A binder at this site has to satisfy a surface that mixes greasy and polar chemistry. Helices of the target, an IrrE N-terminal-like domain-containing protein, present leucine and methionine, while nearby loops carry acidic side chains, a histidine and a tryptophan. The problem is to cover the nonpolar groups without stranding the polar ones.

Target sequence: MYHPWRHARDLGLAIEFVNGLRPRGTYAAGLVQIRAGLSQRERRVVLAHEIVHCERGDDGIACSRWHLQKRERAVHLTAARRLLPIEEIIAAQHEPDPAIALWVDDYTLALRMRHLDPHERRQLDLATDEWRIA

Starting nanobody, numbered sequentially along the chain: QVQLQESGGGLVQPGGSLRLSCIASGRTSSLNTMGWFRQVPGKERTFVSGIYLSIGYPYYVNSVKGRFTISRDRAKNTVYLQMNSLKPEDTAVYYCAALDKARERIYWGQGTQVTVSS

In silico complex, binder last:
Amino acid sequence: MYHPWRHARDLGLAIEFVNGLRPRGTYAAGLVQIRAGLSQRERRVVLAHEIVHCERGDDGIACSRWHLQKRERAVHLTAARRLLPIEEIIAAQHEPDPAIALWVDDYTLALRMRHLDPHERRQLDLATDEWRIA
Amino acid sequence: QVQLQESGGGLVQPGGSLRLSCIASGRTSSLNTMGWFRQVPGKERTFVSGIYLSIGYPYYVNSVKGRFTISRDRAKNTVYLQMNSLKPEDTAVYYCAALDKARERIYWGQGTQVTVSS
Repeated sequence: MYHPWRHARDLGLAIEFVNGLRPRGTYAAGLVQIRAGLSQRERRVVLAHEIVHCERGDDGIACSRWHLQKRERAVHLTAARRLLPIEEIIAAQHEPDPAIALWVDDYTLALRMRHLDPHERRQLDLATDEWRIA
Repeated sequence: QVQLQESGGGLVQPGGSLRLSCIASGRTSSLNTMGWFRQVPGKERTFVSGIYLSIGYPYYVNSVKGRFTISRDRAKNTVYLQMNSLKPEDTAVYYCAALDKARERIYWGQGTQVTVSS
């Protein structure tokens, strides 16, 4: 399982929790700010997103609506691929609440499922021999 | 028990489109997958498309990939099959199916006729 807190430490990032932060997270100059009061699941997703901004050199970029901007969707897709490796998706494929089981939110899971590559699709297809009844 | 109600079949010209719907009712909470099969008179029922209800992953038989799109609405216990670029070989009775792995049961609808003819 991908561990954004360890990844942030390995990159030398500082992390702050900020009351009333308008976006859920921001990145600038080696500092990630995360809105205080988010659940642990939400914090994990936000940190993973901001790490991608750090890796891209996107100083001072903040967005509360990731789905509305092409760059923010691309950034979040990179984070979603780290948060949701195909083997974990296969293991959770029949969970009643798969976003909870995978420790992400519904948007992150939906985005990931819309952007499966052909190899990942083949892995899911091989796992889908489900219309057999003994 | 689970009941499946199909709708949306009909007569269409080659190259046309139809949208099939299937509403599941009853004890639907344990269903894993819903999908579509089709049957031509005198032949066995064959798989067309399925969708995992939990993660929303769609999958298809090769002959319909790129032309058919399956989707689901979890709140309505409904699956849809959007059928585009229809060909005469798509002519069949289309059956909705629902899989309950825990109960080892497949539930079937009554079928809806799709006819593709000039």

All structures and outcomes here come from computation, not measurement. Each design is compared with the template, the best design so far, beginning with the starting nanobody. Substitutions are always in the binder.

Together, N32F, Y52T and S54L are predicted to impair binding severely. In the template, CDR1's N32 grazes target H94, CDR2's Y52 lies against target Q93, H94, T128 and E130, and S54 hydrogen-bonds to the target's E95 backbone. The variant cannot be placed reliably. Leucine has no hydroxyl for that bond, but no substitution can be singled out.

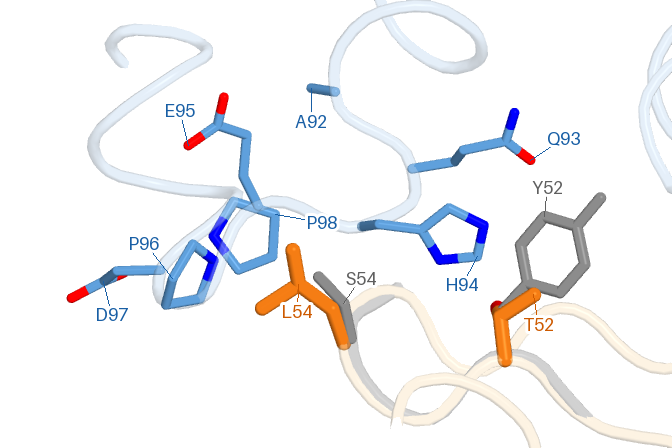
S54L and Y52T near target Q93, H94 and E95, laid onto the template's pose, with old side chains gray, new ones orange and target residues blue. Each close-up shows one of several predicted models, with close polar atoms joined by dashes; the description keeps to bonds found in a majority of the models.

The variant T33R, I55S, Y59H gives a large predicted affinity loss. Binder T33 hydrogen-bonds to target E130, I55 rests on target Q93, P98 and M113, and Y59 hydrogen-bonds to target W131. No dependable pose remains. Arginine might suit the glutamate's charge, but its bulk, or the loss of isoleucine's nonpolar surface, may outweigh that.

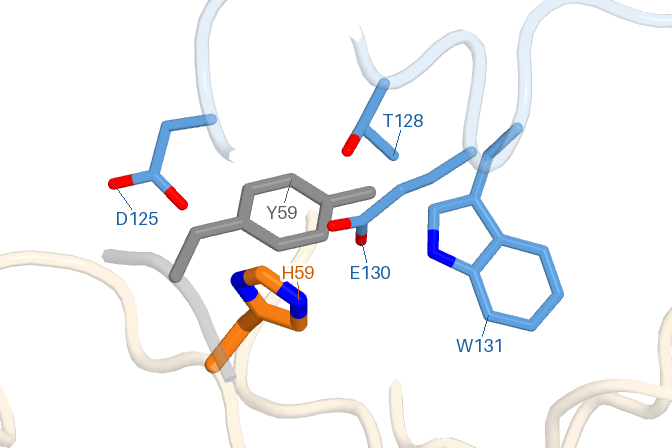
Y59H near target T128, E130 and W131.

S54Y, I55V and E104Y render the modelled binder less sticky toward the target. They enlarge the serine beside target H94, shorten the isoleucine on target P98 and M113, and replace a CDR3 glutamate that only brushes target I133. The new pose is uncertain, so crowding at 54 and underfilling at 55 are only possibilities.

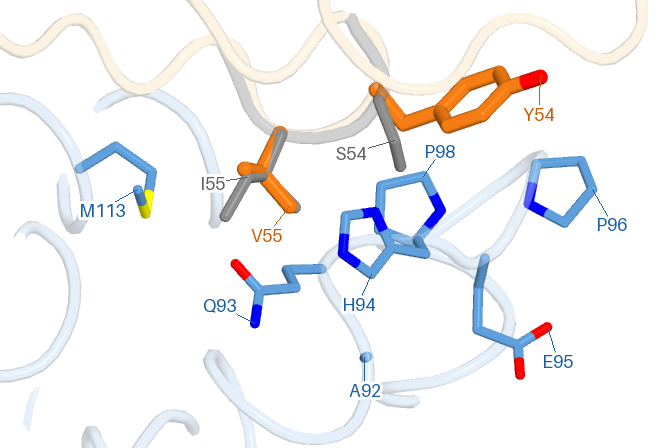
S54Y and I55V near target H94, P98 and M113.

Scoring T33V, Y59V and R105N suggests much poorer binding. The valines remove the hydroxyls that bond to target E130 and W131, whereas binder R105 has little contact to lose. Losing polar partners for this loop is a plausible cause, though no trustworthy pose confirms it.

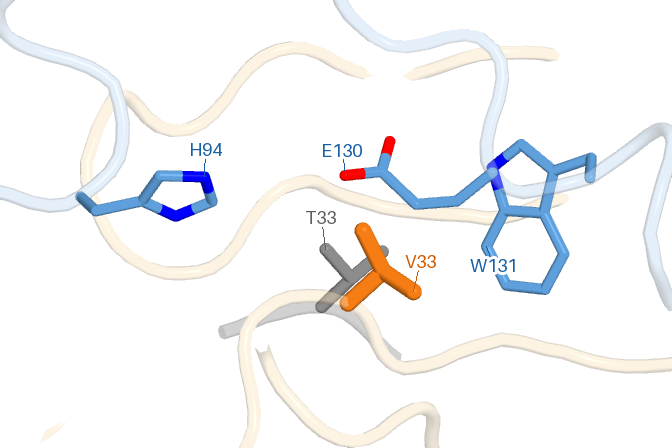
T33V near target H94, E130 and W131.

For predicted binding, the combination of M34T, Y57P and Y59W is strongly detrimental. Binder M34 is peripheral, but Y57 lies across target M113, L116, R121 and L124 and hydrogen-bonds to D125 and the R121 backbone. Proline can supply neither that reach nor those bonds, and tryptophan may fit poorly beside target T128. The complex is not modelled convincingly.

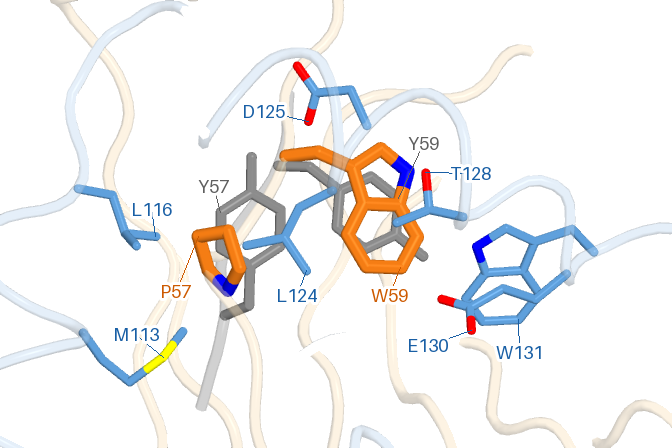
Y57P and Y59W near target M113, L124, D125 and W131, laid onto the template's pose.

I55L alone is expected to impair binding, and leaves the pose uncertain. Leucine matches isoleucine in size and greasiness but branches farther from the backbone. The patch formed by target Q93, P98 and M113 therefore seems to select for shape as well as hydrophobicity.

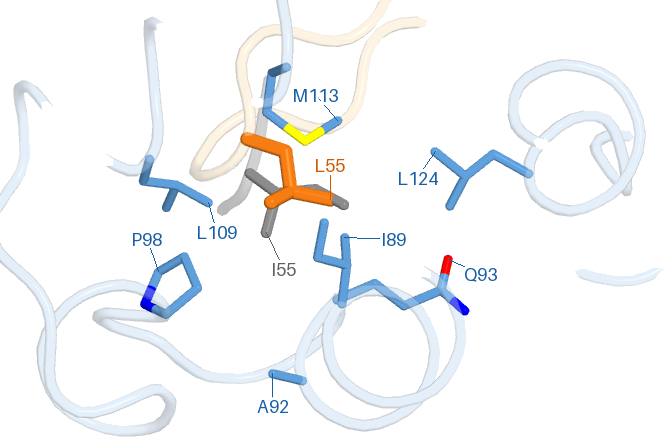
I55L near target Q93, P98 and M113.

Variant Y57N gives a predicted affinity loss, again without a settled pose. Asparagine can hydrogen-bond, but is probably too short and polar to cover target M113, L116 and L124 while reaching D125.

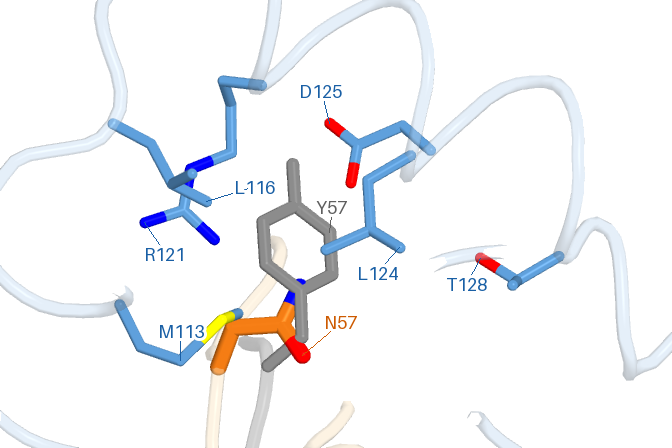
Y57N near target M113, L116, L124 and D125.

Y52T by itself renders the binder stickier in the prediction, and becomes the template. The tyrosine's packing against target Q93, H94, T128 and E130 gives way to glancing contact with Q93, H94 and T128. Less contact does not explain a gain, although the ring may sit awkwardly among these polar groups. The first design's loss thus probably involves N32F or S54L.

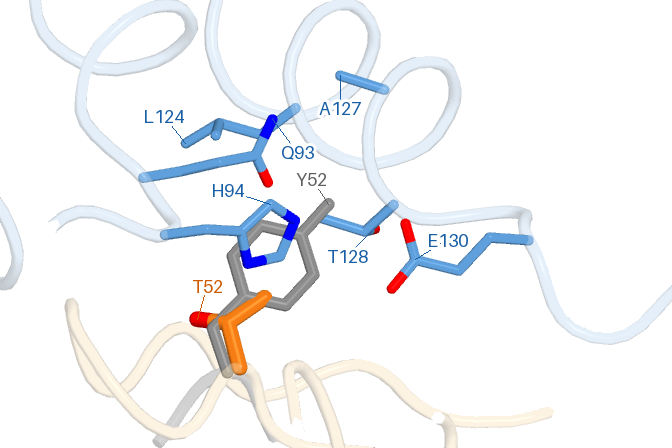
Y52T near target Q93, H94, T128 and E130.

Scoring T52K, L99M and I106V suggests better binding, and all three enter the template. Lysine reaches where threonine does not, hydrogen-bonding to target Q93, T128 and the L124 backbone. In CDR3, M99 keeps target W131 but trades E130 and I133 for D129, and V106 retains only W131. Binder K101 gains a salt bridge to target D129, while T33 loses its bond to target E130. The lysine's new bonds are an attractive explanation, but its effect is not isolated.

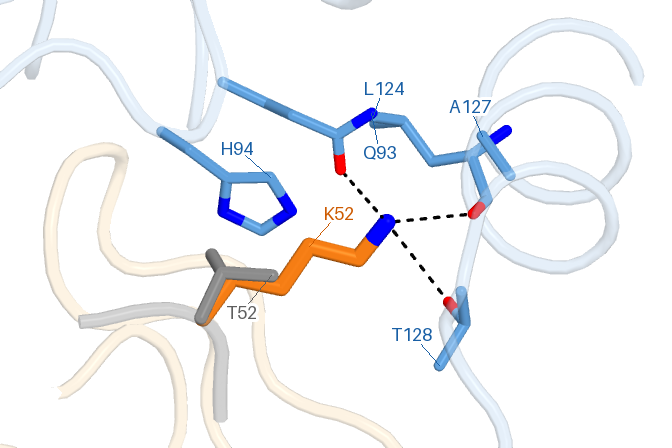
T52K near target Q93, L124 and T128.

For predicted binding, Y57S with K101L and E104D is highly detrimental. Serine strips the ring from the target's M113 and L124 patch, and leucine cannot keep the salt bridge to target D129. Binder E104 has no stable contact, so the other two are likelier causes, though the variant's placement is unresolved.

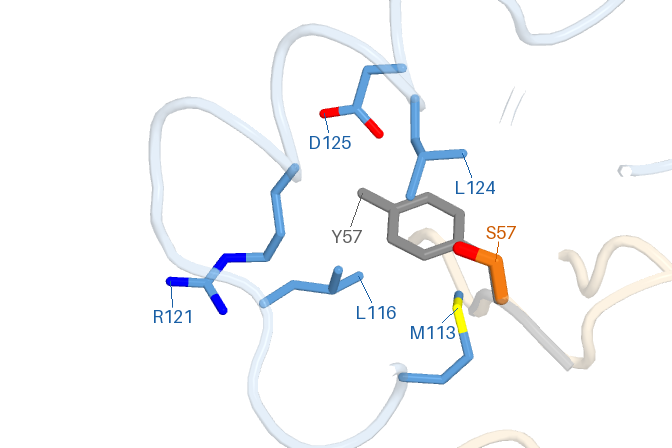
Y57S near target M113, L124 and D125, laid onto the template's pose.

G35P, S54A and A97I are predicted to impair binding sharply. A54 still meets target H94 and P98 but loses the bond to the E95 backbone. Binder positions 35 and 97 lose touch with target W131, as do the unchanged F37 and V106. Proline and isoleucine may spoil the recess that small residues leave for the tryptophan.

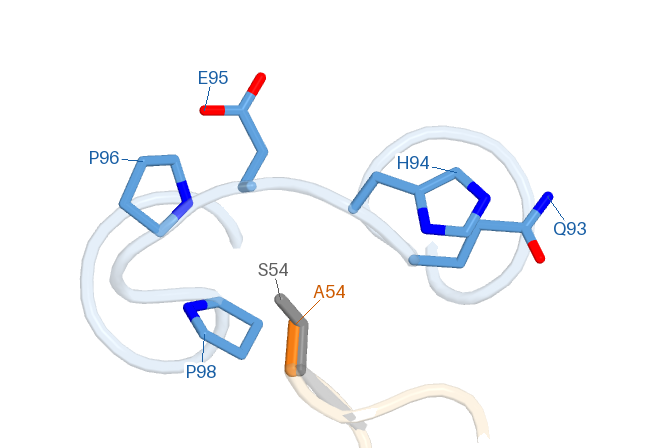
S54A near target H94, E95 and P98.

The variant N32K, Y57F, V106W shows a steep predicted affinity loss and no reliable pose. Phenylalanine keeps the ring but lacks the hydroxyl for target D125. Lysine next to target H94 and a bulky indole next to target W131 could also do harm, so the hydroxyl's own value stays unknown.

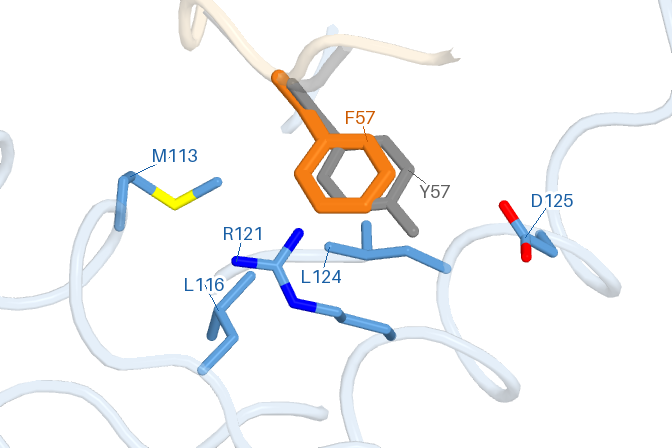
Y57F near target M113, R121 and D125.

M34W, Y57V and A98D render the modelled binder far less sticky, with its placement in doubt. Valine is nonpolar but cannot span the target's helical patch or bond to D125. Binder positions 34 and 98 only skim target W131, so added bulk or charge there might instead disturb the nanobody itself.

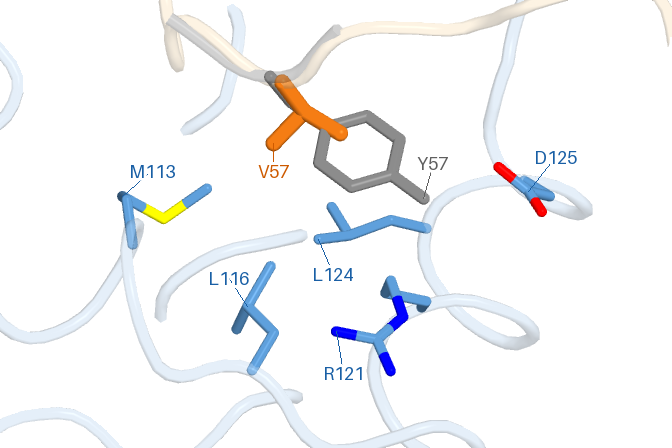
Y57V near target M113, L124 and D125, laid onto the template's pose.

Scoring K52R, A97K and K101H suggests far poorer binding. Arginine keeps the charge but changes the geometry of the bonds to target Q93 and T128. Lysine puts a long, charged chain where alanine meets target W131, and histidine is a weaker partner for target D129. Without a credible pose, these effects cannot be separated.

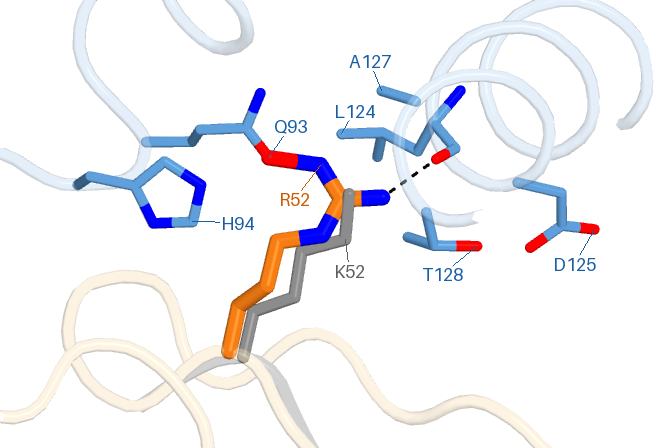
K52R near target Q93, L124 and T128.

For predicted binding, S54E, I55W and Y59N together are very detrimental. Glutamate brings negative charge near target E95, tryptophan may overfill the space by target P98 and M113, and asparagine may fall short of target W131. No well-defined complex emerges to test these ideas.

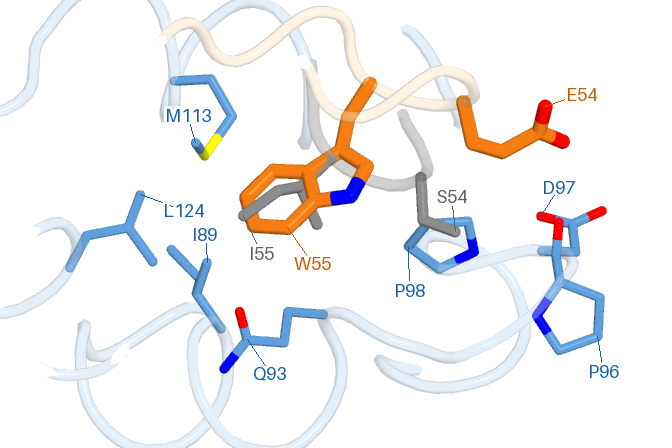
I55W and S54E near target Q93, P98 and M113.

T33S, S54G and P58G are predicted to improve binding, and are carried forward. S33 restores a hydrogen bond to target E130 while staying against W131. G54 gives up the bond to the target's E95 backbone, and position 58 has no lasting contact before or after. Binder N32 gains a bond to target H94 and Y59 one to target E130, while V106 leaves target W131. The glycines may let CDR2 settle differently, but the credit belongs to the group.

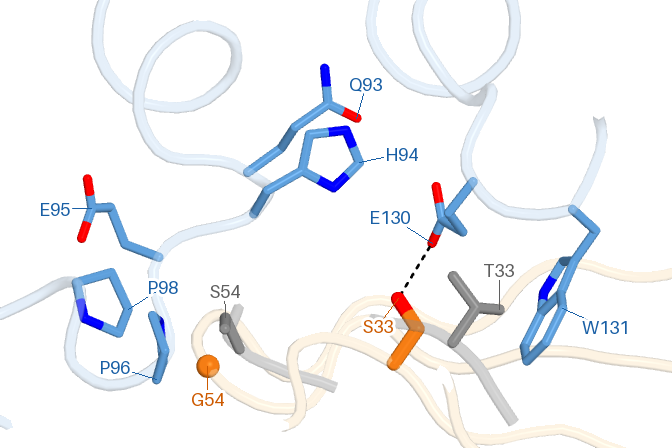
S54G and T33S near target H94, E95, E130 and W131.

This design is the overall best, with a confidently modelled interface and predicted binding far better than at the start. It carries T33S, Y52K, S54G, P58G, L99M and I106V.

Final sequence: QVQLQESGGGLVQPGGSLRLSCIASGRTSSLNSMGWFRQVPGKERTFVSGIKLGIGYGYYVNSVKGRFTISRDRAKNTVYLQMNSLKPEDTAVYYCAAMDKARERVYWGQGTQVTVSS

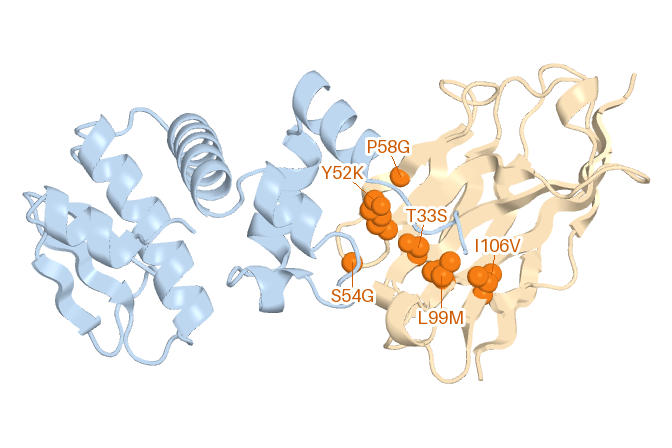
The whole final complex, with the target pale blue, the binder pale orange and side chains that differ from the start as orange spheres.

The predictions favor a binder that covers both nonpolar regions of the target and pairs with the polar groups around them. On the helical side, I55 and Y57 have the most direct support: isoleucine's shape suits target P98 and M113, and tyrosine covers M113, L116 and L124 while bonding to D125. Target W131 is enclosed by binder F37, F47, Y59, A97 and M99. Between these regions, the best model has lysine at 52 bonding to target Q93 and T128 and forming a salt bridge with E130, which also accepts bonds from the binder's hydroxyls at 33 and 59.

The predictions disfavor leucine at 55, asparagine at 57 and, relative to threonine, tyrosine at 52. More tentatively, since the evidence comes from combined substitutions, they favor keeping Y59 and avoiding bulk at 35, 54 and 97.